User: The target is shikimate kinase from Clostridia.

Target sequence: MKNKNIVLTGFMGTGKTTAGKIIAGELSMEFIDTDKEIEKRAEESIQELFEHYGEEYFRDLEEEIVEAVSSRENAVIATGGGVILRDKNVKHLKKNGVIFLLTADFQEILKRLDNCNTRPLLKKGKDELLKLMEMRNERYIKTADFIVETTGKTPFYVAREIIDIFKRIV

Starting minibinder sequence: QDLDNMTIAELAAQLDDEDLRIAARIIRAFGKQYAEEARRAKSPRETAELGREFVEFVHELLTAMIEYNRQQ

This is the structural model for those sequences.
Amino acid sequence: MKNKNIVLTGFMGTGKTTAGKIIAGELSMEFIDTDKEIEKRAEESIQELFEHYGEEYFRDLEEEIVEAVSSRENAVIATGGGVILRDKNVKHLKKNGVIFLLTADFQEILKRLDNCNTRPLLKKGKDELLKLMEMRNERYIKTADFIVETTGKTPFYVAREIIDIFKRIV
Amino acid sequence: QDLDNMTIAELAAQLDDEDLRIAARIIRAFGKQYAEEARRAKSPRETAELGREFVEFVHELLTAMIEYNRQQ
């Protein structure tokens, strides 16, 4: 199964993008970030899309992008945090991909997000962020093929762990 | 040692030849992707952001590899 996709899910701050780029580089796979693809398609930032058109419009566009990218082969797909909210997205991603959920302790997520500092959710406060993470947690777990804990691990270690699992199942 | 404050050159100096080859391959792959994105950029601000993201990724990669080696 050399043409299966690797799909990374998880809440923001779990290191999907960095680990995903490392995996893609090591396995000679294409790296795709669904949020970046949405911004390219819309020619607007995700923040602008939410402000101008609202969440439902964004989710509809996200669904279109997920369908398109999931048809690729030999790709590492880092998904936006809300991708798992629609069953249709999960169905598309699982058709030709293996879903790895990246998890981390909430305090570690907060620490990592302080280093990024451009995410809209940080402006809402820590209690709202925790509530969002908890609301989505069941769906993340339910939709994953494998769960990878990232707390205390470097993105390089996480990437190697995912590669090892992926090679065993293909 | 505080790796966050090191330059990319200082980080690279801590890696052996095999690790540097791995890093170079990964960096080349994303250099191509960043170059394609930069050609599509609609503003100097977007181009600058892409460049900053690429440099940040290189720094993160080298840091992660050094820390990984320390755990081995």

Reply: All structures and effects here are computed, with designs compared by scoring their interfaces, and none is measured experimentally.

User: What does the first round do, with E to M at position 37 in the binder's second helix?

Reply: It is predicted to be very damaging, so the starting design remains the current lead. Binder E37 only grazes target K40, and methionine finds no lasting partner. So small a change in contacts doesn't explain the result.

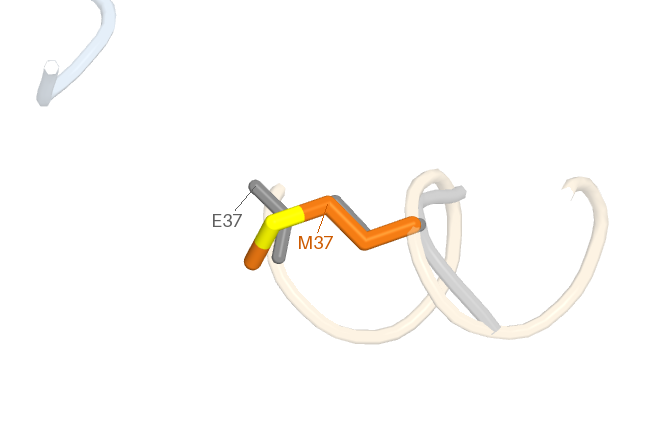
E to M at position 37, with the old binder overlaid on the new pose, the old side chain gray and the new orange; target residues, blue in close-ups, are too distant to appear. Here and below, any dashes link polar atoms that lie close in one sampled model; the discussion ignores those that don't recur across predictions.

User: And F to D at position 30, in the same helix?

Reply: That is far inferior by the score. Binder F30 rests against target K21 and F31. Aspartate forms a salt bridge with K21 but loses F31, the binder shifts, and its A64 leaves target F156. A charge pair apparently cannot replace the ring's broad nonpolar surface.

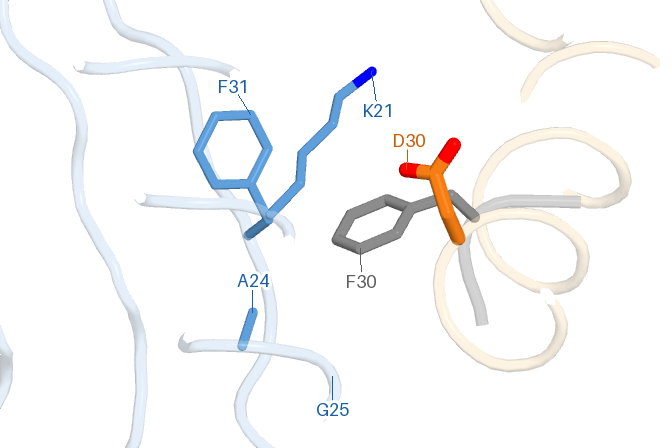
F to D at position 30, with target K21, A24, G25 and F31.

User: What about F to R at position 30 with F to M at position 57, in the third helix?

Reply: The pair is predicted to be severely damaging. In the current lead both rings meet target K21, with position 30 also reaching target F31 and position 57 target I22. The variant has no reliable placement. Both rings may help cover the lysine's hydrocarbon stem, but their effects can't be separated.

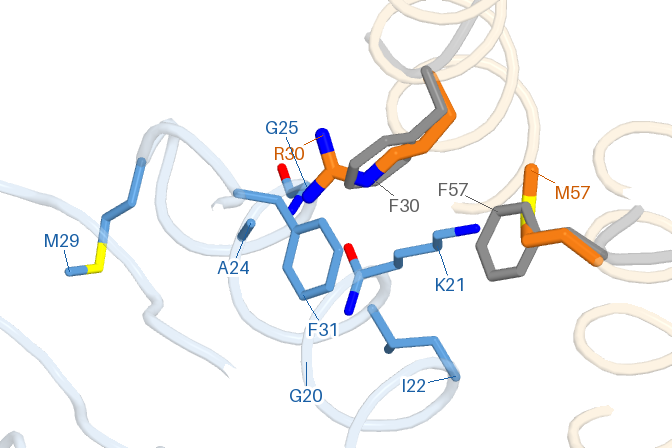
F to R at position 30 and F to M at position 57, overlaid on the earlier pose, with target residues including K21, I22 and F31.

User: How does A to S at position 64, in the third helix, fare?

Reply: It is predicted to be advantageous and becomes the current lead. Alanine touches target F156 and makes a backbone hydrogen bond to target T154. Serine keeps that bond, adds others to T154 and the F156 backbone, and contacts target P155. Its small hydroxyl seems well suited to the polar groups exposed where this target helix begins.

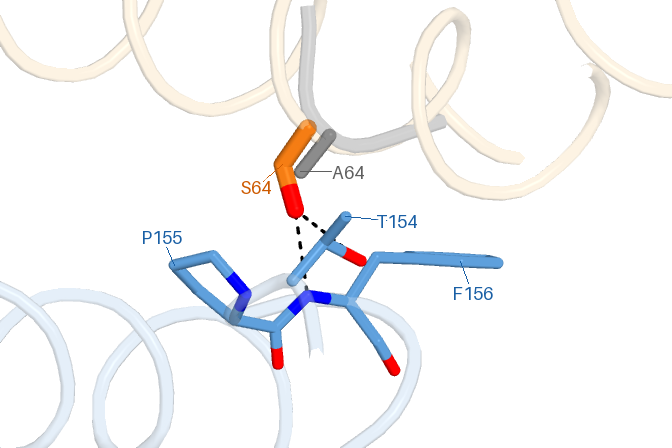
A to S at position 64, with target T154, P155 and F156.

User: One turn further along, what about Y to V at position 68?

Reply: By the score it is inferior. Tyrosine spans target F156 and Y157, while the shorter valine reaches only F156, suggesting that this aromatic patch rewards a larger side chain. Binder K42 also loses its salt bridge to target E43, and binder S64 its contact with target P155.

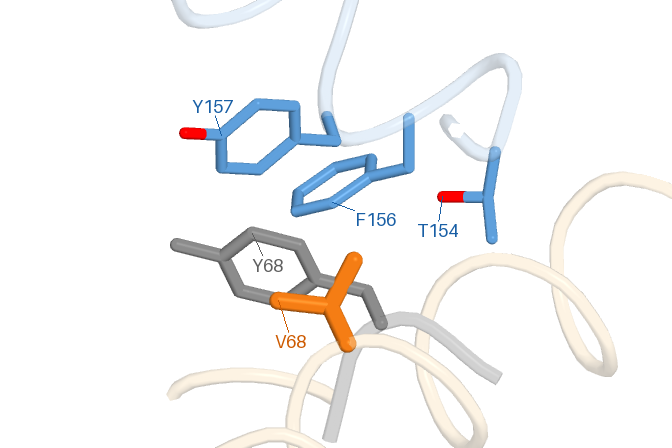
Y to V at position 68, with target T154, F156 and Y157.

User: What comes of D to S at position 16, in a loop, with I to H at position 22, in the second helix?

Reply: This combination is superior by the score, and both substitutions enter the current lead. Neither residue at position 16 holds a contact with the target. Binder I22 touches target F156, and histidine keeps that while also contacting and hydrogen bonding to target E26. A polar ring plausibly suits a spot between an aromatic and an acid, though neither substitution is tested alone.

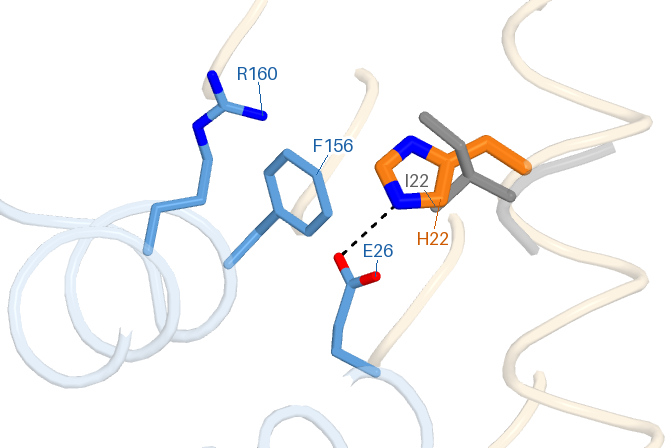
I to H at position 22, with target E26, F156 and R160.

User: And F to L at position 57 with M to Q at position 65?

Reply: Together they are predicted to be highly damaging. Binder F57 normally lies against target K21 and I22, and binder M65 against target F156, but the variant cannot be positioned with any certainty. Shrinking one hydrophobic side chain and making another polar could each weaken the fit.

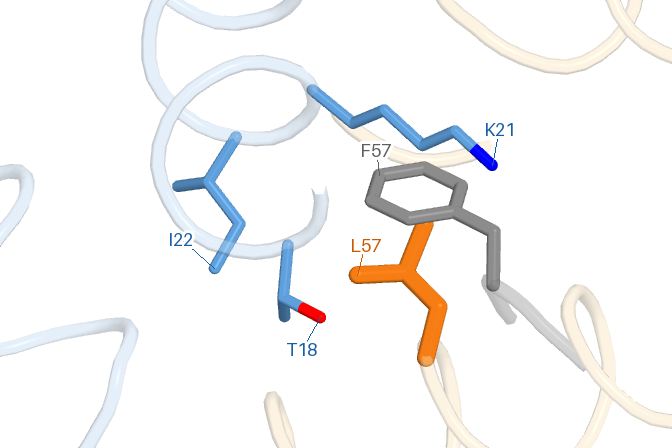
F to L at position 57, with target T18, K21 and I22.

User: How about A to G at position 29 with F to Y at position 30?

Reply: The prediction is that they are advantageous, and the current lead takes both. Alanine sits against target G25, which glycine only brushes. Tyrosine keeps phenylalanine's contacts with target K21 and F31. Glycine might let the helices settle closer, but the contacts neither explain the gain nor assign it to one substitution.

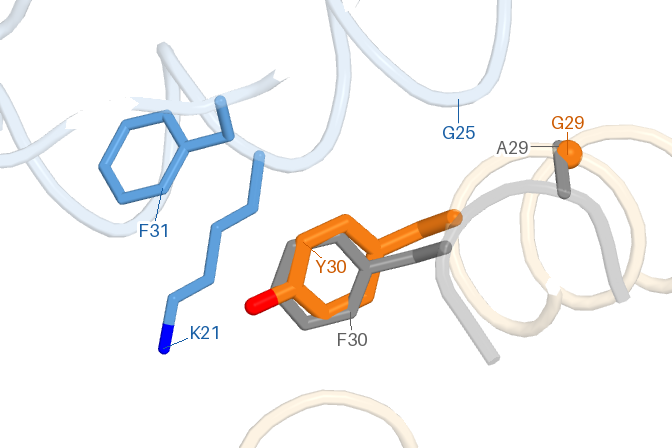
A to G at position 29 and F to Y at position 30, with target K21, G25 and F31.

User: What happens with Y to K at position 30 and F to M at position 57?

Reply: The design is greatly inferior by the score. The rings that cover target K21, I22 and F31 are gone, and no trustworthy arrangement emerges. A positive charge beside K21 may be unwelcome, but this round shares methionine 57 with the arginine round, so that could be responsible in both.

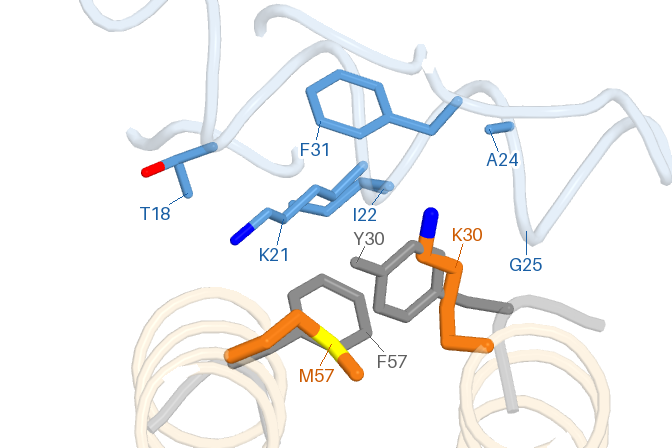
Y to K at position 30 and F to M at position 57, with target residues including K21, I22 and F31.

User: And I to R at position 26 with Q to R at position 33, both in the second helix?

Reply: These are predicted to be strongly damaging. Binder I26 nestles against target I22 and E26, while binder Q33 touches target F31 and hydrogen bonds to its backbone. With the arginines, the model finds no convincing complex. Long, charged side chains may fit either site poorly.

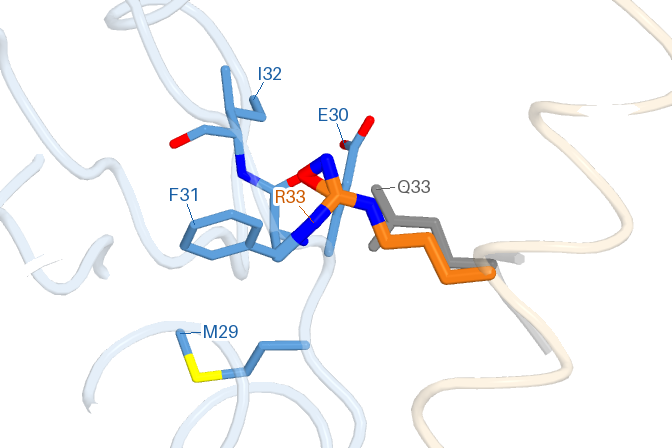
Q to R at position 33, with target M29, E30, F31 and I32.

User: What of L to H at position 61 with Y to R at position 68?

Reply: The score rates that far inferior. Binder L61 contacts target I22, and binder Y68 covers target F156 and Y157, whereas the variant's placement is too uncertain to read contacts from. Both substitutions bring more polar groups to hydrophobic surfaces, a plausible cost, although either could dominate.

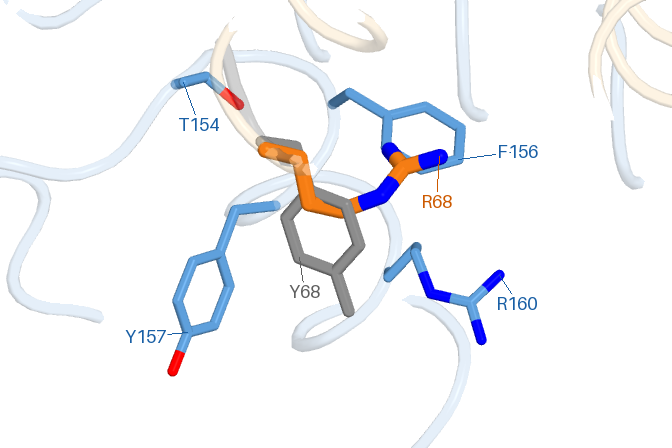
Y to R at position 68, overlaid on the earlier pose, with target T154, F156, Y157 and R160.

User: Suppose a round has Y to D at both positions 30 and 68?

Reply: It is predicted to be very damaging. Binder D30 loses target F31 and hardly reaches K21. Binder D68 keeps target F156 and gains a salt bridge to R160, but gives up Y157. The binder moves, breaking hydrogen bonds from its S64 to target T154 and its Q71 to the target G152 backbone. Again, a salt bridge seems poor compensation for lost packing.

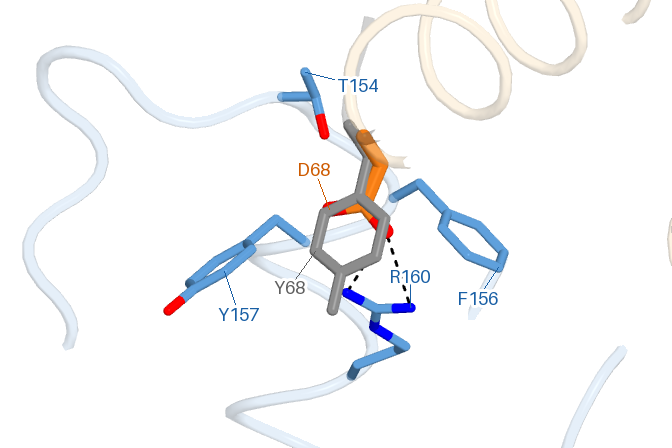
Y to D at position 68, with target T154, F156, Y157 and R160.

User: How does E to I at position 60, in the third helix, compare?

Reply: It is predicted to be tolerated, with no clear gain, so the current lead stays. Glutamate touches and hydrogen bonds to target T18, while isoleucine only skims T18 and P155. That hydrogen bond appears dispensable.

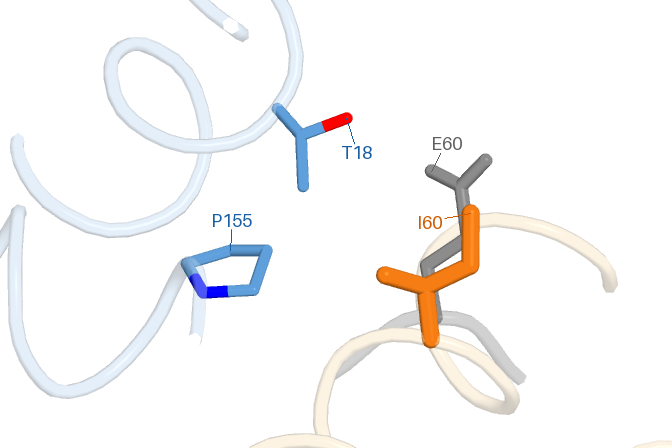
E to I at position 60, with target T18 and P155.

User: And E to D at position 60 with Y to H at position 68?

Reply: The score is about level, and neither is carried forward. The shorter aspartate loses the hydrogen bond to target T18, and binder S64 loses its backbone bond to target T154 and its packing with F156. Histidine, however, still spans target F156 and Y157, suggesting that a flat ring matters more here than tyrosine itself.

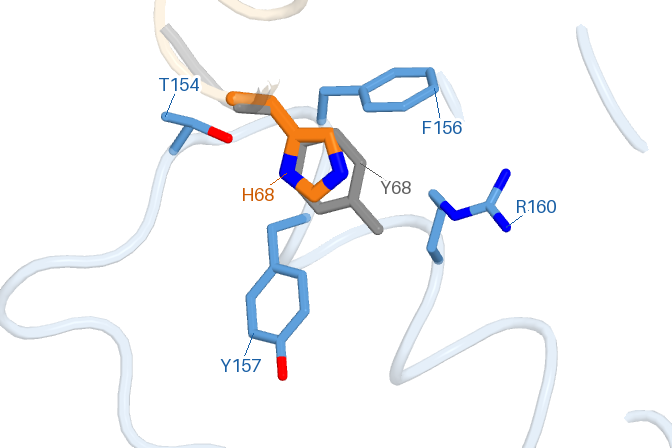
Y to H at position 68, with target T154, F156, Y157 and R160.

User: What about G to E at position 29 with S to I at position 64?

Reply: That pairing is far inferior by the score. Binder G29 lies just off target G25, and binder S64 hydrogen bonds to target T154 and F156. The variant yields no dependable model of the complex. Isoleucine lacks the hydroxyl, and either larger side chain may crowd the target.

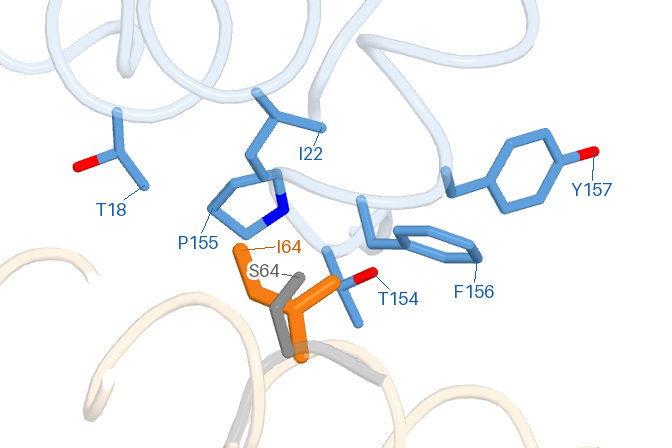
S to I at position 64, overlaid on the earlier pose, with target residues including T154, P155 and F156.

User: And Y to M at position 30?

Reply: This is predicted to be tolerated, scoring much like the current lead, which keeps its tyrosine. Methionine preserves the contacts with target K21 and F31 and adds A24, while binder Y34 gains a hydrogen bond to K21. Nonpolar bulk seems sufficient here, even without a ring.

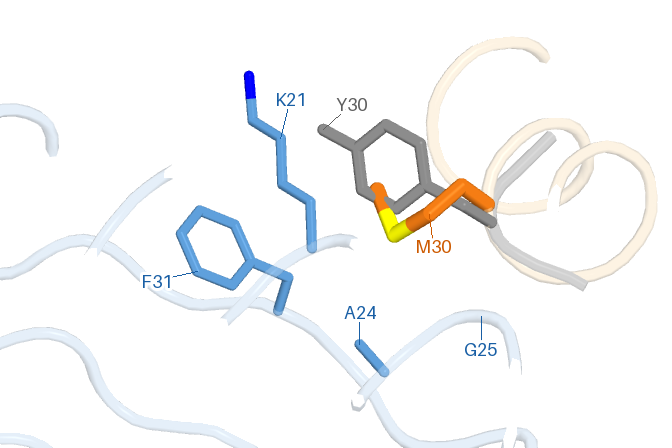
Y to M at position 30, with target K21, A24, G25 and F31.

User: Which design is best overall?

Reply: The one with D to S at position 16, I to H at 22, A to G at 29, F to Y at 30 and A to S at 64. It is far superior to the start by the score, and its interface is predicted with confidence.

Final sequence: QDLDNMTIAELAAQLSDEDLRHAARIIRGYGKQYAEEARRAKSPRETAELGREFVEFVHELLTSMIEYNRQQ

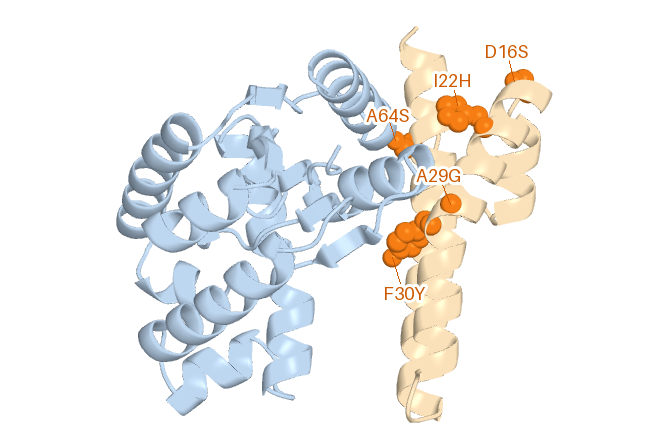
The final complex, with the target pale blue, the binder pale orange and side chains that differ from the start as orange spheres.

User: So what does this target want from a binder?

Reply: The predictions favor covering two patches. Around target K21, I22 and F31, they favor a large, uncharged side chain at binder position 30 (F, Y or M), alongside I26, F57 and L61. Around target F156 and Y157, they favor a ring at binder position 68, with M65 nearby and a small hydrogen-bonding serine at 64 facing target T154.

Polar contacts complete the modelled interface: binder H22 and R25 with target E26, binder Q33 with the target F31 backbone, and binder E53 with target K36. Binder position 60 is flexible, while E37 is worth keeping over methionine despite its slight contact.

The predictions disfavor trading hydrophobic packing for charge, even when a salt bridge forms, and shortening position 68 to valine. They also caution against bulk at binder positions 29 and 64 and against replacing I26, Q33, F57, L61 or M65, though that evidence comes only from paired substitutions.